# Replacing interface residues in a nanobody against a winged helix-turn-helix domain

The target, a winged helix-turn-helix domain-containing protein from an unclassified Sphingorhabdus: MNRLERSVTIHEQTVILTAKEFDLTEMFFKNTDRTLSRHYIMQTIWRTTATLATRTLDMHISRVRAKLDLRSENGFRISTVFGYGYRLELRSKP

The starting nanobody: QVQLQESGGGLVQAGGSLRLSCAASGSISDLTYVGWYRQAPGKQREFVAISFGRIKIYAGSVKGRFTISRDNAKNTVYLQMNSLEPEDTAVYYCNVYLDYRDYWGQGTQVTVSA

Predicted structure:
Amino acid sequence: MNRLERSVTIHEQTVILTAKEFDLTEMFFKNTDRTLSRHYIMQTIWRTTATLATRTLDMHISRVRAKLDLRSENGFRISTVFGYGYRLELRSKP
Amino acid sequence: QVQLQESGGGLVQAGGSLRLSCAASGSISDLTYVGWYRQAPGKQREFVAISFGRIKIYAGSVKGRFTISRDNAKNTVYLQMNSLEPEDTAVYYCNVYLDYRDYWGQGTQVTVSA
Repeated sequence: MNRLERSVTIHEQTVILTAKEFDLTEMFFKNTDRTLSRHYIMQTIWRTTATLATRTLDMHISRVRAKLDLRSENGFRISTVFGYGYRLELRSKP
Repeated sequence: QVQLQESGGGLVQAGGSLRLSCAASGSISDLTYVGWYRQAPGKQREFVAISFGRIKIYAGSVKGRFTISRDNAKNTVYLQMNSLEPEDTAVYYCNVYLDYRDYWGQGTQVTVSA
């Protein structure tokens, strides 16, 4: 039994987040419309300053976007700020 | 400034149900981060349920038993807790993130007897 998994409901569907995926999601939900640097996210979530570890962050961002449907222009989207980091953007329905 | 007031805690037998309420002094909307966390004696605070927009997230230990909901007209967040187990015994805290600030309630005790 993986006690670190988290159950997510989206449009009445459930997906599973790992502990790191959840921590990342919580950080973004509490930092809406703020650009977060890769370095800051890695230090906060993975407790490392190693620049070579940023591929781990990029992979987790991709998983979270897919699992939580955060690529759509309708609603919430995690955007890449190239060369810097990521931002959760809020979109009001027109 | 948002103030949060939890209520609805208490003593209940295993298998029972409780509904926690968290009244906010300011306006909340579907775009407001709201959550329930809990802390059992001798343990670290852990998340229980989060609601943000169309997304609801539950700890694995409460999946299928607990439901987070909100009534934005009343600025109130709820946690419906069914099939309670002794391991659910904890102080339950309401959390709202609004205007780049965390707000926390004072907590409400839930005690589940065997």

The site centers on a target helix bearing F22, E26, F29 and K30, flanked by strands carrying S7 to T9, F76 and L90, and a loop carrying R34. Both chains are numbered sequentially, without an antibody scheme. Every structure and effect here comes from a prediction model, and no binding was measured.

Each design modifies the incumbent, the best design so far, and is compared with it. Replacements are always in the nanobody.

## G53A/K56T/I57A

In CDR2, G53 grazes target F76, K56 pairs backbones with target T9, and I57 packs against target V8, L17 and F22. What does replacing all three do?

Predicted affinity decreases sharply, and no reliable complex emerges. Lost packing at 57 may contribute, but the replacements cannot be separated.

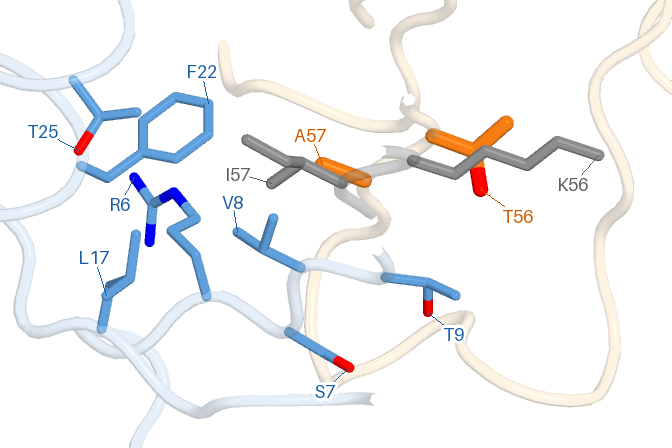
I57A and K56T near target V8, T9 and F22, with old side chains gray, new ones orange and target residues blue. Here and below, any dashes link polar atoms that lie close in one sampled model; the discussion ignores those that don't recur across predictions.

## I57V/Y100R/D102S

I57 touches target V8, L17 and F22. In CDR3, Y100 lies against target R34 and D102 forms a salt bridge with target K30. How does this combination fare?

Predicted affinity is far lower, with no dependable pose. Serine cannot make the salt bridge, which is one plausible cause.

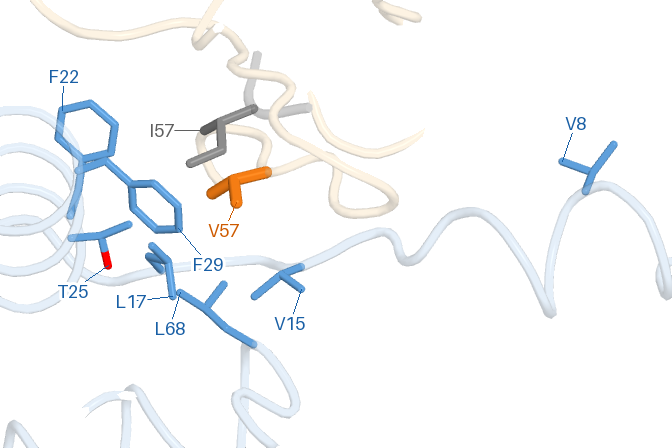
I57V near target V8, L17 and F22.

## L31F/L98R

L31 in CDR1 contacts target F76, while L98 in CDR3 has no consistent partner. What do phenylalanine and arginine bring?

Predicted affinity is essentially unchanged, so the incumbent stays. F31 reaches target G75, F76 and L90, R98 finds no partner, and nanobody R54 loses its hydrogen bond to the target D69 backbone. Gain and loss may cancel.

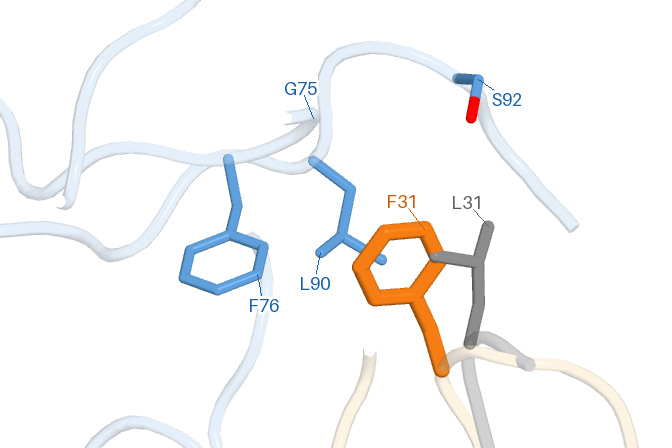
L31F near target G75, F76 and L90.

## Y33L/Y97L

Y33 in CDR1 rests on target F29 and K30. Y97 in CDR3 packs against that lysine and hydrogen-bonds to its backbone. What happens with two leucines?

The pair is expected to hurt badly, and the model cannot place the nanobody confidently. Leucine lacks both ring and hydroxyl, so the grip around target K30 probably suffers.

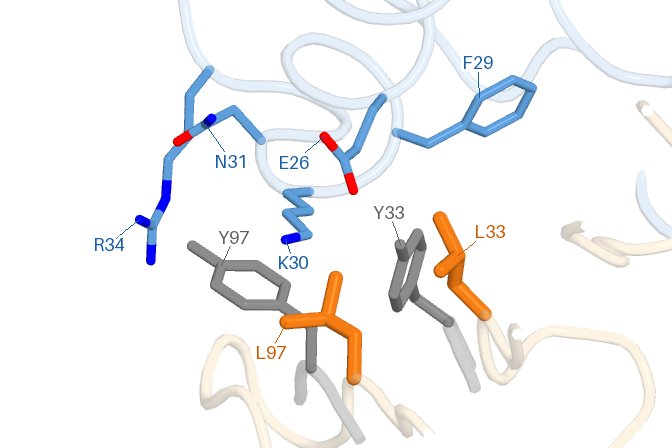
Y33L and Y97L near target F29 and K30.

## Y33I/I55L

Y33 covers target F29 and K30, and I55 in CDR2 also meets F29. What follows from these aliphatic replacements?

Predicted affinity decreases. The pose shifts, I33 keeps only target F29, and L55 moves to target Q13 and F76. Nanobody L31, F52 and R54 also lose contacts. Thinner coverage of the helix is a likely cause.

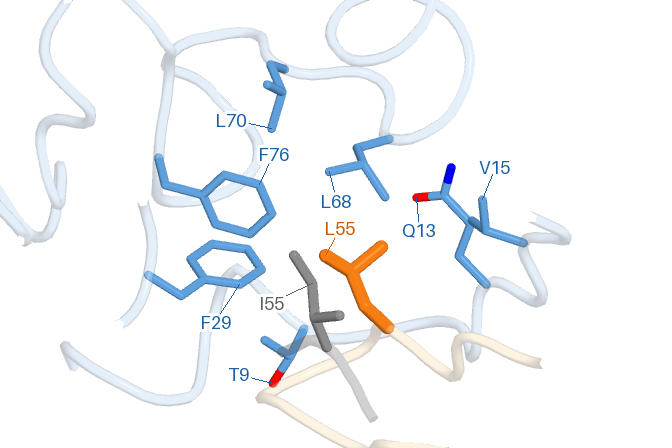
I55L near target Q13, F29 and F76.

## F52L/I57L

F52 in CDR2 spans target F29, T32, F76, L88 and L90, while I57 touches target V8, L17 and F22. How does leucine do at both?

Predicted affinity is lower. L52 retains only target F29 and F76, L57 touches target V8 and F29, and nanobody L31 and R54 lose contacts again. The leucines may fit this pose poorly, though neither is tested alone.

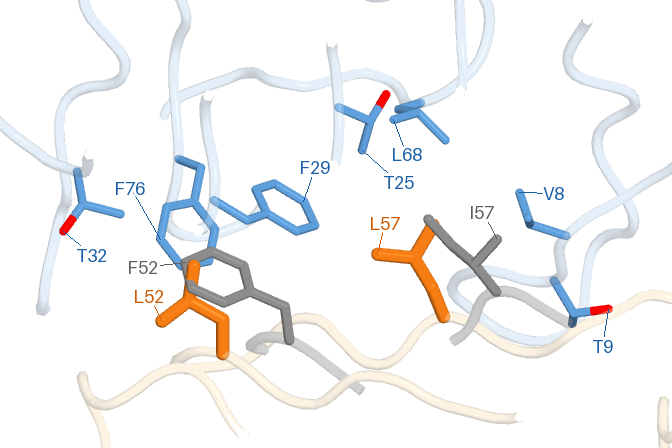
F52L and I57L near target V8, F29 and F76.

## F52M/I55N

F52 and I55 share target F29, with F52 extending toward target F76 and L90. What do flexible methionine and polar asparagine do here?

They are expected to hurt. In a shifted pose, M52 touches target F29, T32 and L90, and N55 touches target F76. Nanobody F47 gains target V8 and I57 gains target I10 and F29, while L31 and R54 lose contacts. An amide may be ill suited to this nonpolar patch.

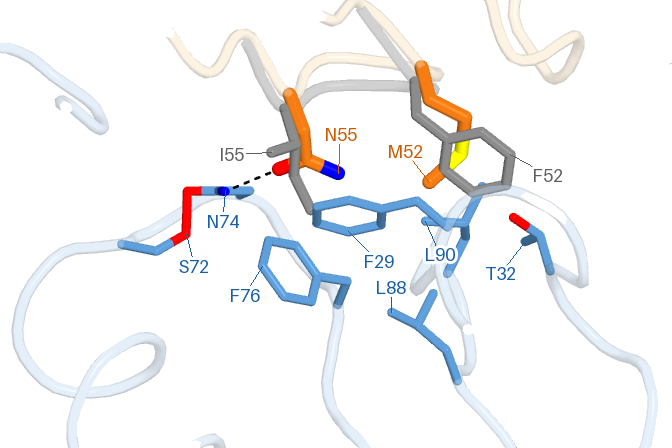
F52M and I55N near target F29, F76 and L90.

## I57T/Y58H/Y100W

I57 sits against target V8, L17 and F22, its neighbor Y58 pairs backbones with target S7, and Y100 touches target R34. What is the effect of replacing them?

Predicted affinity decreases steeply, with no trustworthy pose. Threonine's hydroxyl may be unwelcome among nonpolar neighbors, but the other replacements could matter too.

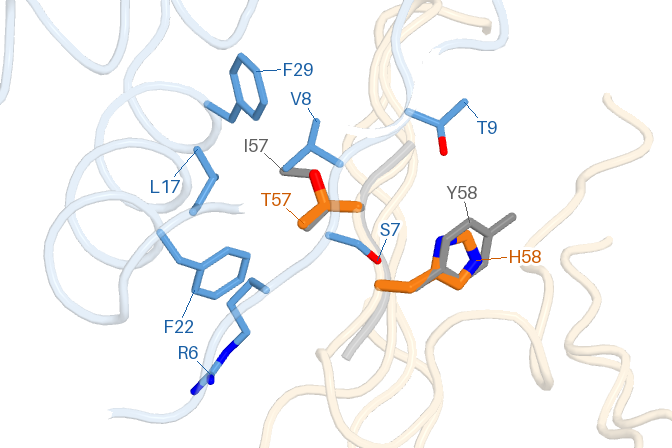
I57T and Y58H near target S7, V8 and F22.

## F52V/Y97T/Y100R

F52 covers the patch around target F29, Y97 packs and hydrogen-bonds at target K30, and Y100 rests on target R34. What comes of removing three rings?

Predicted affinity increases, making this the incumbent. V52 touches target F29 and L90, T97 keeps the packing on target K30, and R100 lies against target R34 despite their like charges. The pose shifts, and nanobody Y58 now pairs with target T9.

Smaller side chains may permit a better seating. However, F52M/I55N makes the same new contacts through F47 and I57, so contacts alone do not explain the gain.

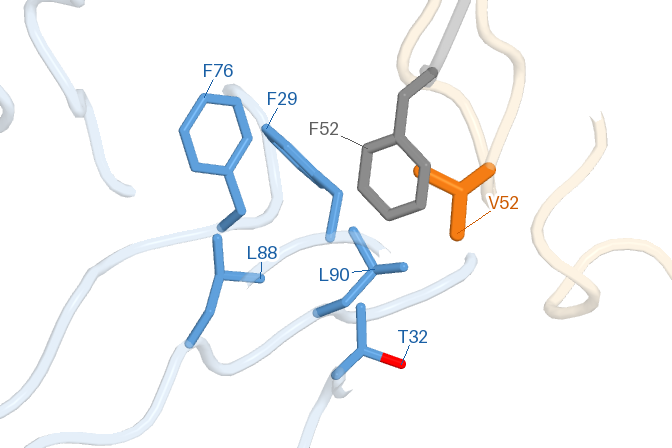
F52V near target F29, F76 and L90.

## I55V/Y58V

I55 now contacts target I10, F29 and F76, and Y58 pairs backbones with target T9. What changes with two valines?

Predicted affinity stays about level, and the incumbent remains. V55 keeps target F29 and F76, and V58 preserves the backbone hydrogen bond, which presumably needs no tyrosine ring.

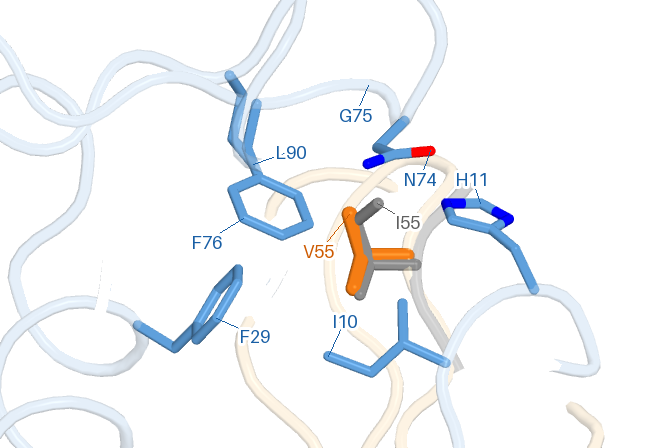
I55V near target I10, F29 and F76.

## L31N/I50F

L31 only brushes target L90, and I50 in CDR2 now lacks a steady partner. How do asparagine and phenylalanine compare?

Predicted affinity is higher, and both are carried forward. N31 packs against target L90 and F50 reaches target F29, although nanobody F47 loses target V8. The larger ring plausibly fills a gap, but the credit may be shared.

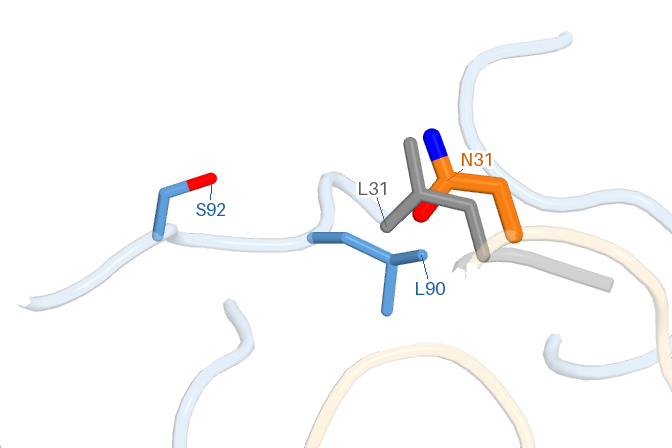
L31N near target L90 and S92.

## F50Y/N95M

F50 meets target F29, and N95 in CDR3 hydrogen-bonds to target K30. What happens when one gains a hydroxyl and the other loses its amide?

Predicted affinity decreases. Y50 adds target E26, which also gains a hydrogen bond from nanobody Y33, but M95 scarcely reaches target K30. Losing a polar partner for that lysine probably outweighs the additions.

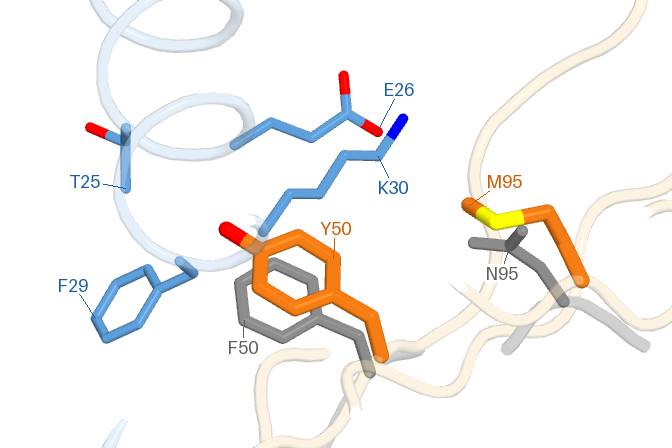
F50Y and N95M near target E26, F29 and K30.

## Y33Q/I55G

Y33 lies on target F29 and K30, and I55 on target F29, G75 and F76. What do glutamine and glycine do?

They are expected to hurt considerably. Q33 keeps both partners, but G55 merely skims target N74 and F76. Glycine likely leaves the hydrophobic patch uncovered, and glutamine may be a weak substitute for a ring.

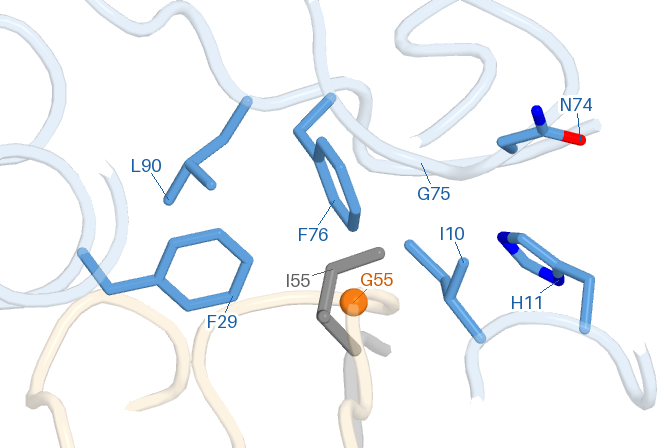
I55G near target F29, N74 and F76.

## F50R/R54E

F50 packs against target F29, while R54 in CDR2 sits against target K93, another positive residue. How do these charge changes play out?

Predicted affinity is much lower, and no convincing pose is found. Glutamate should complement the lysine, so suspicion falls on placing arginine against nonpolar target F29, though this is not isolated.

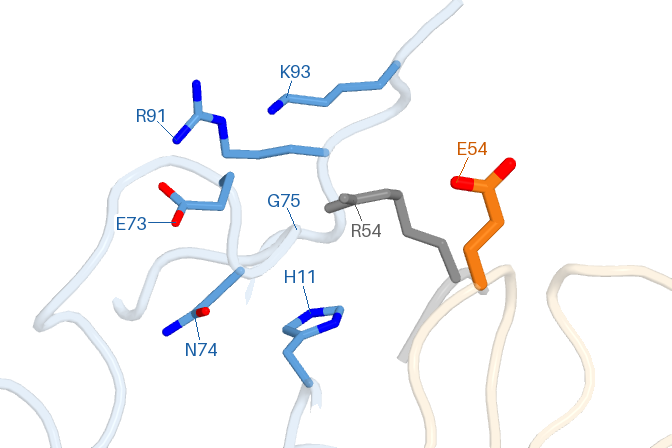
R54E near target R91 and K93.

## I57A/L98R

I57 contacts target V8, I10 and F29, and L98 still has no steady partner. What do alanine and arginine do in this setting?

Predicted affinity increases, and this becomes the incumbent. A57 touches only target I10, and R98 remains unpaired. Nanobody I55 gains packing on target H11, and K56 pairs backbones with it.

Alanine may let CDR2 settle closer to the target strand, although R98 could contribute indirectly. I57A also appears in the much poorer G53A/K56T/I57A, suggesting that its effect depends on pose and accompanying replacements.

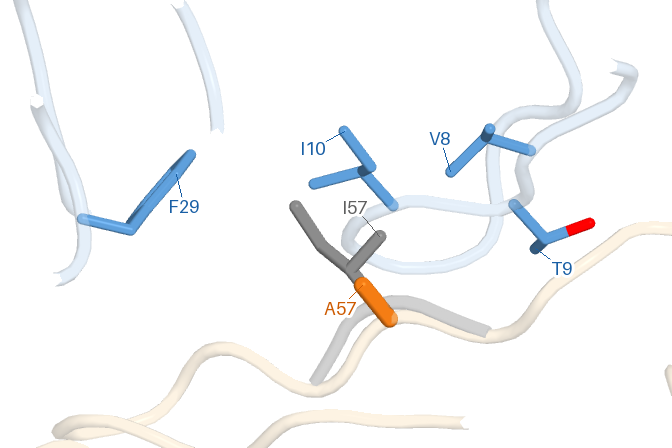
I57A near target V8, I10 and F29.

## F50I/T97Y/R100Y

F50, T97 and R100 touch target F29, K30 and R34, respectively. What does restoring their starting residues do?

Predicted affinity is lower, so the incumbent stands. Each keeps its partner, but nanobody N95 loses its hydrogen bond to target K30, and I55 loses target H11. The bulkier Y97 may disturb the arrangement around the lysine.

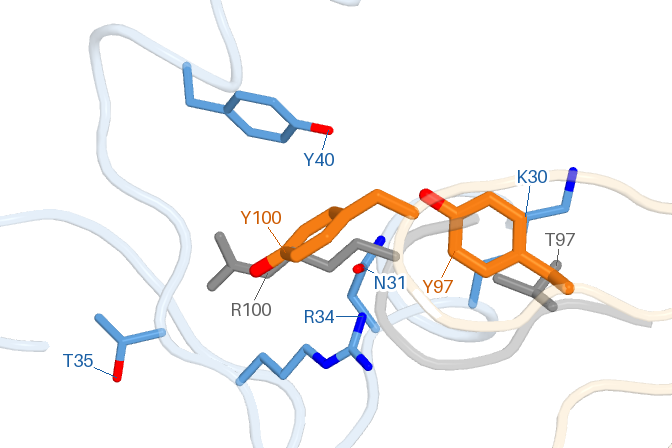
T97Y and R100Y near target K30 and R34.

## What the predictions favor

The best design carries L31N/I50F/F52V/I57A/Y97T/L98R/Y100R, with a confidently modelled interface and a predicted affinity far above the start: QVQLQESGGGLVQAGGSLRLSCAASGSISDNTYVGWYRQAPGKQREFVAFSVGRIKAYAGSVKGRFTISRDNAKNTVYLQMNSLEPEDTAVYYCNVTRDRRDYWGQGTQVTVSA

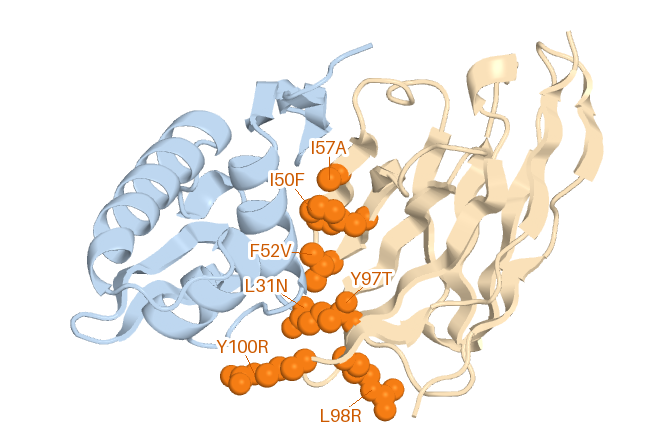
The final complex, with the target pale blue, the nanobody pale orange and replaced side chains as orange spheres.

The predictions favor nonpolar cover for target F29, supplied by nanobody Y33, F50, V52 and I55. Every design replacing Y33 fares worse, as do those with asparagine or glycine at 55 or arginine at 50, always alongside other replacements. Bigger is not consistently better, since the favored pose uses small residues at 52, 57 and 97.

Along the target's S7 to H11 stretch, backbone hydrogen bonds come from nanobody G60, Y58 and K56, and valine appears acceptable at 58. Framework F47 covers target F22, and Y37 hydrogen-bonds to target E26.

Charged target residues favor polar partners. Nanobody N95 and D102 hold target K30, and D99 forms a salt bridge with target R34, perhaps making R100 tolerable beside it. The predictions argue against removing the lysine's partners or stripping hydrophobic cover from target F29 and F76.